User: Which surface does this 80-residue minibinder cover on its target, the replication protein A 14 kDa subunit B-like protein from Solanaceae?

Target: MDTSNPAVFVNAELLRSYVGRKVRAVIQVMRSDGGTVIGRSTDEQQIAVKGNPPGPLTTFVEVIGIADSNQSIRAEIWSNFGDTLDTHSYNHVCLLANGDYKHLFI

Starting binder: MKKEEIKEAIRKVIENSKNPTEAAIKILSNPELAKEFIEKIGEIFGIEDEEEKLATAIKVILDLAQLPPEEIEKILEELQ

Structure prediction before any mutation:
Amino acid sequence: MDTSNPAVFVNAELLRSYVGRKVRAVIQVMRSDGGTVIGRSTDEQQIAVKGNPPGPLTTFVEVIGIADSNQSIRAEIWSNFGDTLDTHSYNHVCLLANGDYKHLFI
Amino acid sequence: MKKEEIKEAIRKVIENSKNPTEAAIKILSNPELAKEFIEKIGEIFGIEDEEEKLATAIKVILDLAQLPPEEIEKILEELQ
């Protein structure tokens, strides 16, 4: 199931194109409010992430889940990335994975 | 960098990363390692286009980072 339906790398801009699809995104956690985490995507726009993390979140977190609106993801998997991350490089991965060579990633 | 140094650097990044995405980011954030690995990928796969080499290199890292250590070593030996 897993490799036949890979999560698409997205930033907030790209998320709009994948409503209903499985996506992966990195966010900088801004706040957490009872089942919703508000984060800043690597393109500086906000994403709302719904779900309950398995434990405390670090500043940067990757979520894998279903894009359930233009601005939100219903998370299935949370991965803590720590307090620093090269967000520029991550955004570059998102752009490559959605460009001319996306068949390697989707 | 010598090929054994590149291989060791890639292995260490993968081992010290929490998931495939983190491994790819760490490699991309190291310009010398990224350059050397991308050029090696181009050589192995017969790719001259710079963007294609980069995309292929990232895909390779993502795939490697999902394998057990024994399989990673086997594939790294084949990439030399």

Reply: It covers a largely hydrophobic patch with charged edges. Binder helix 2 lies against target Phe81 and Tyr90, with its Thr21 hydrogen bonding to target Arg24 and Glu62. Binder helix 4 covers target Leu96, Tyr101, Leu104 and Phe105. All structures and outcomes here are computed predictions, not experimental measurements.

User: What does E4K/E22L/F45Y do in the first round?

Reply: Predicted binding is stronger, so this becomes the parent, the design that further mutations build on. Binder Glu22 only grazes target Phe81, whereas leucine packs against the ring, plausibly a better hydrophobic match. Binder positions 4 and 45 make no lasting target contact, though they may contribute.

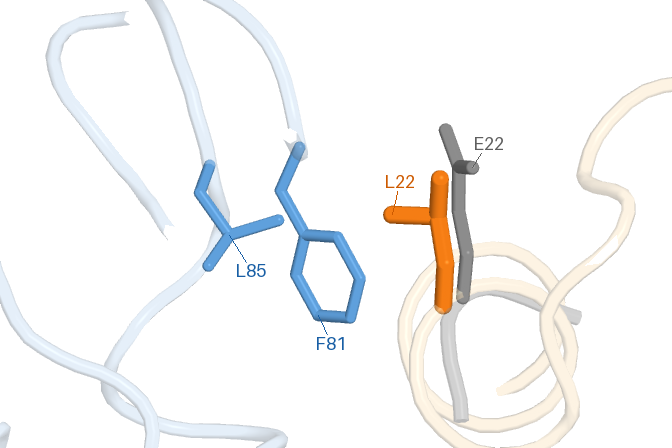
E22L beside target Phe81 and Leu85, with the old side chain gray, the new one orange and target residues blue. Throughout, dashed lines are the polar contacts of just the one model drawn; the description keeps to bonds found in a majority of the models.

User: How does A55Q/K59Q fare?

Reply: It is far less likely to bind, by the model. The parent's Ala55 sits against target Tyr101 and Phe105, and its Lys59 hydrogen bonds to the backbone of target Leu104. The variant cannot be placed reliably, so crowding by Gln55 is only an inference.

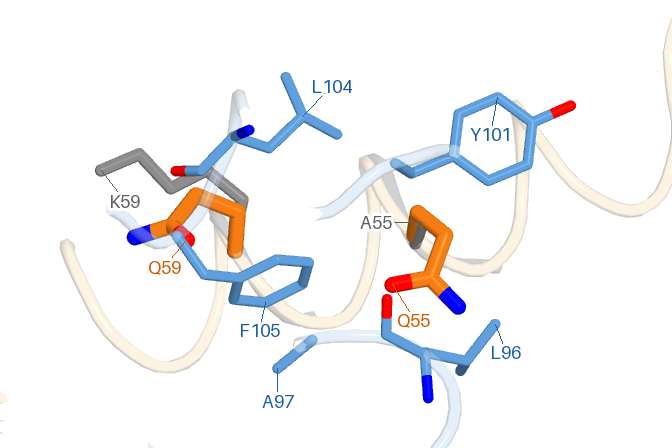
A55Q/K59Q laid onto the parent's pose, near target Tyr101, Leu104 and Phe105.

User: And L22M/K59Q?

Reply: Predicted binding is sharply reduced, with no dependable arrangement of the complex. The mutations replace binder residues touching target Phe81 and Leu104. K59Q is common to this round and the previous one, which casts suspicion on it without isolating it.

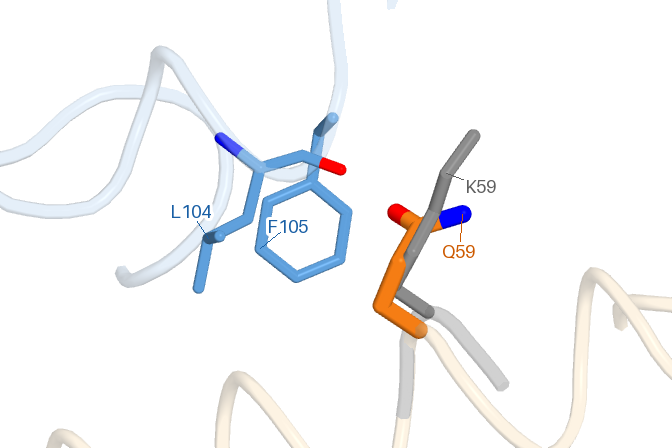
K59Q beside target Leu104 and Phe105.

User: What about L22R/E52Q/L62E?

Reply: This is expected to hurt badly. In the parent, Leu22 meets target Phe81, Glu52 meets target Tyr101, and Leu62 meets target Phe9 and Phe105. The new contacts are uncertain, but putting charges where leucines cover aromatic rings is probably costly.

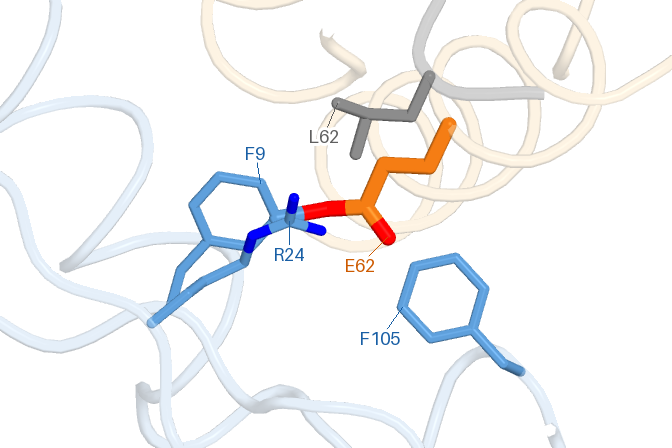
L62E near target Phe9, Arg24 and Phe105.

User: What happens with N19H/K59L/L62Y?

Reply: Predicted binding is much weaker. Binder His19 keeps asparagine's contacts. Leu59 touches target Leu104 and Phe105 but cannot make lysine's hydrogen bond, while Tyr62 trades packing against target Phe105 for a hydrogen bond to target Arg24. Binder Thr21 also loses target Phe9. The new contacts apparently fail to repay these losses.

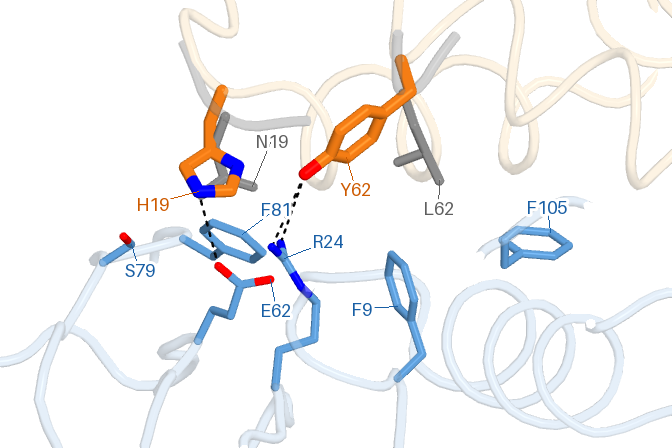
N19H and L62Y among target Phe9, Arg24, Glu62, Phe81 and Phe105.

User: How about L28Y/E51T/A55I?

Reply: It is predicted to destabilize the complex greatly, leaving the binder's position unresolved. The parent's Leu28 touches target Ser89, and its Glu51 touches target Leu96 and Tyr101. Binder Ala55 again grows, perhaps beyond the room available, although any of these mutations could be responsible.

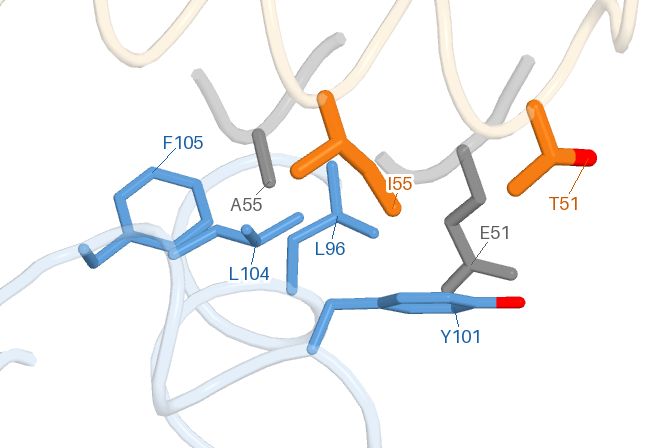
A55I and E51T near target Leu96, Tyr101 and Phe105.

User: And A55L/I58L/L62A?

Reply: By the model, binding is much less likely. All three binder positions contact target Phe105 in the parent. No trustworthy placement emerges, but adding bulk at 55, reshaping 58 and trimming 62 may spoil the fit around that ring.

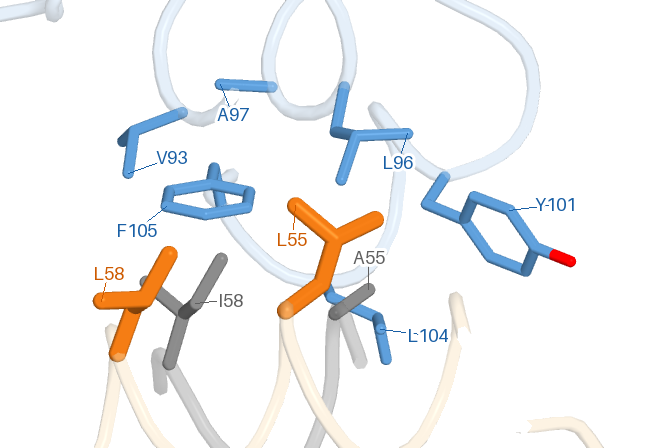
A55L and I58L near target Val93, Tyr101 and Phe105.

User: What does I10L/R11F/I58V do?

Reply: Predicted binding is improved, and this becomes the parent. Binder Val58 keeps isoleucine's contacts with target Val93 and Phe105 using a smaller branched side chain. Positions 10 and 11 have no stable target partner, while binder Gln66 gains contact with target Met1. These contacts do not reveal which mutation helps.

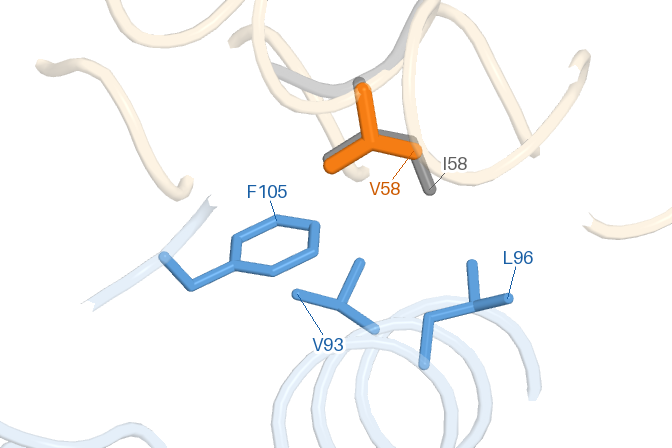
I58V beside target Val93, Leu96 and Phe105.

User: What about I61V/Q66E?

Reply: Predicted binding is essentially unchanged, so the parent stays. Neither residue at binder position 61 engages the target steadily. Binder position 66 loses target Met1 and binder Ile25 loses target Asp86, suggesting that neither contact matters much.

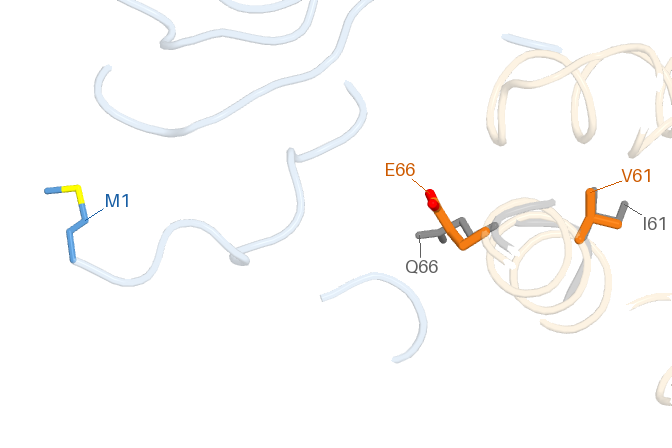
Q66E and I61V with target Met1.

User: And I25V/L54V?

Reply: The pair is expected to help, and is carried forward as the new parent. Binder Val25 keeps target Leu85 and Tyr90 but gives up Phe81 and Asp86. Binder Val54 keeps target Leu96 but gives up His92. Smaller hydrophobic side chains may let the helices settle more comfortably, though the contacts alone don't explain the gain.

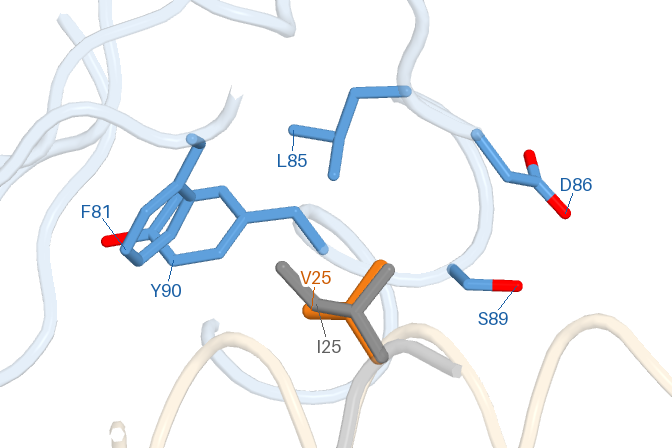
I25V among target Phe81, Leu85, Asp86 and Tyr90.

User: How does N19H/A34S/T56V compare?

Reply: Predicted binding stays about level, and the parent is kept. Like asparagine, binder His19 hydrogen bonds to target Glu62 and rests against target Phe81. Binder position 34 has no persistent contact, and 56 only brushes target Leu104 with either side chain.

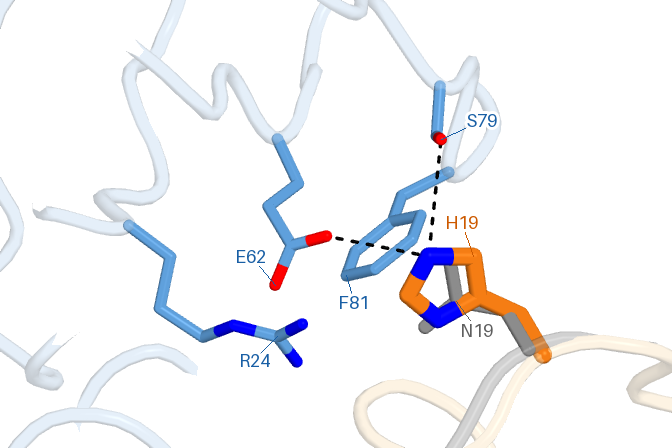
N19H near target Arg24, Glu62, Ser79 and Phe81.

User: What about N19H/V60T?

Reply: It is about as likely to bind as the parent, by the model, and is not adopted. Binder His19 adds a hydrogen bond to target Ser79, while binder Thr21 loses its packing against target Glu62. Binder position 60 remains off the interface.

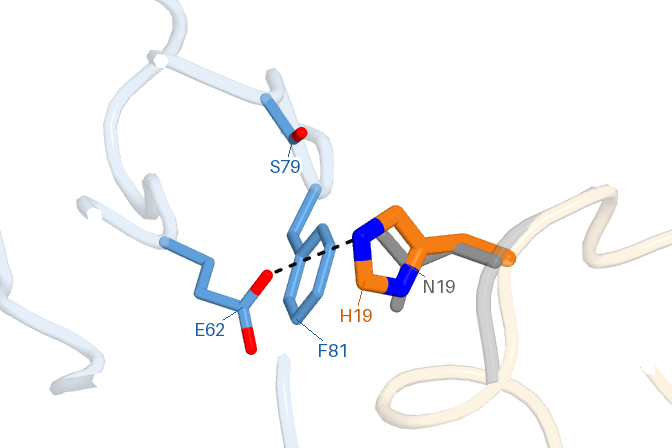
N19H beside target Glu62, Ser79 and Phe81.

User: And N16E/N19H/T56V?

Reply: There is no real change in predicted binding, so the parent stands. Binder positions 16 and 56 have little or no target contact before or after. His19 again reaches target Ser79 without evident benefit, perhaps because that bond merely replaces one to water.

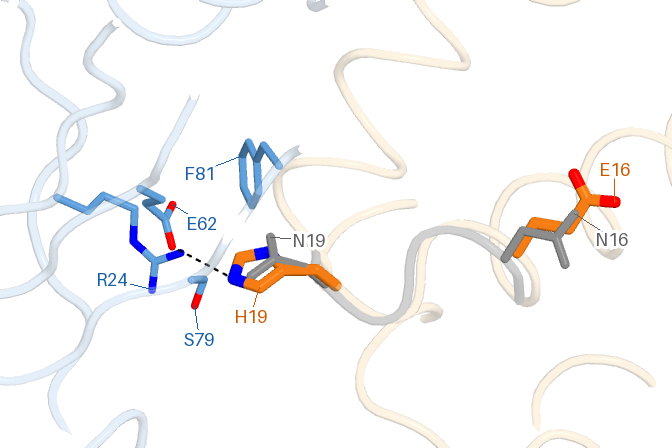
N19H and N16E with target Arg24, Glu62, Ser79 and Phe81.

User: What does T21V/L22W/K59L do?

Reply: Predicted binding is far weaker, and the variant's placement is uncertain. Valine resembles binder Thr21 in shape but lacks the hydroxyl for hydrogen bonding near target Arg24 and Glu62. That is a plausible cause, as are a bulky tryptophan beside target Phe81 and another replacement of binder Lys59.

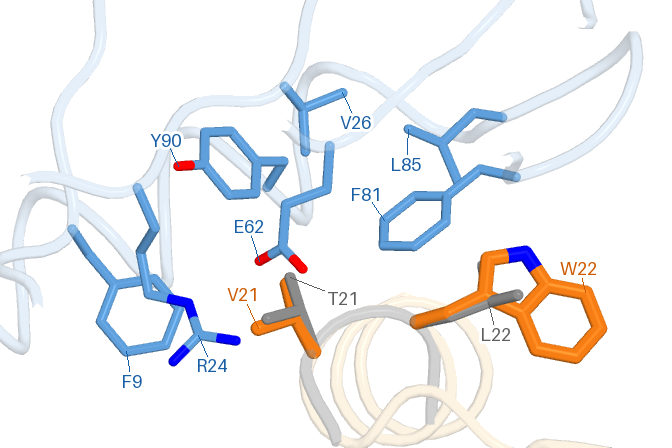
T21V and L22W laid onto the parent's pose, near target Arg24, Glu62, Phe81 and Tyr90.

User: How about S29L/D49I/E52R?

Reply: These mutations are predicted to destabilize the complex severely. The parent's Ser29 touches target Asp86, its Asp49 hydrogen bonds to target Tyr101, and its Glu52 lies against that tyrosine. Without a reliable structure, one can only infer that these sites suit the original polar residues better than hydrophobic ones or a reversed charge.

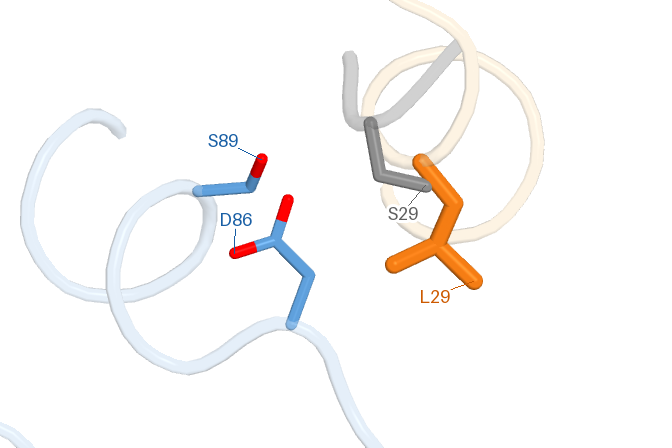
S29L laid onto the parent's pose, beside target Asp86 and Ser89.

User: And V25I/T56I?

Reply: Predicted binding is reduced, so the parent remains. Binder Ile25 regains target Phe81, while position 56 still only skims target Leu104. Together with the I25V/L54V round, this suggests that valine fits position 25 better, although neither round changes it alone.

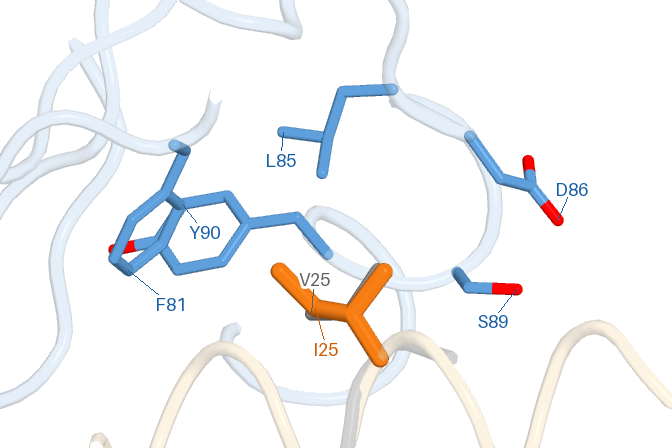
V25I among target Phe81, Leu85 and Tyr90.

User: Which design comes out best overall?

Reply: The current parent, carrying E4K/I10L/R11F/E22L/I25V/F45Y/L54V/I58V. Its predicted binding is much stronger than the starting binder's, and its interface is modelled with confidence.

Final binder: MKKKEIKEALFKVIENSKNPTLAAVKILSNPELAKEFIEKIGEIYGIEDEEEKVATAVKVILDLAQLPPEEIEKILEELQ

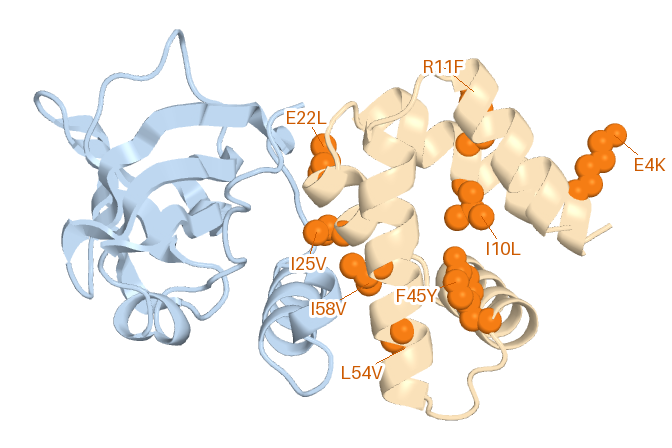
The whole final complex, with the target pale blue, the binder pale orange and side chains that differ from the start as orange spheres.

User: What does this target want from a binder?

Reply: The predictions favor compact hydrophobic side chains framed by specific polar contacts, though the mutations come in groups, so individual preferences are inferred. On binder helix 2, that means Thr21 bonding to target Arg24 and Glu62, Leu22 against target Phe81, and Val25 against target Leu85 and Tyr90. Nearby binder position 19 accepts asparagine or histidine as a partner for target Glu62.

On helix 4, they favor binder Val54 against target Leu96, with a small Ala55, Val58 and Leu62 around target Phe105. Binder Lys59 lies along target Leu104, while binder Asp49 and Glu52 meet target Tyr101.

The predictions argue against enlarging binder Ala55, replacing Lys59 or Leu62, or making the polar positions 21, 29 and 49 hydrophobic, since every variant that does so is expected to bind far more weakly. Extra contacts are no guarantee of stronger predicted binding here, where fit appears to matter more than bulk.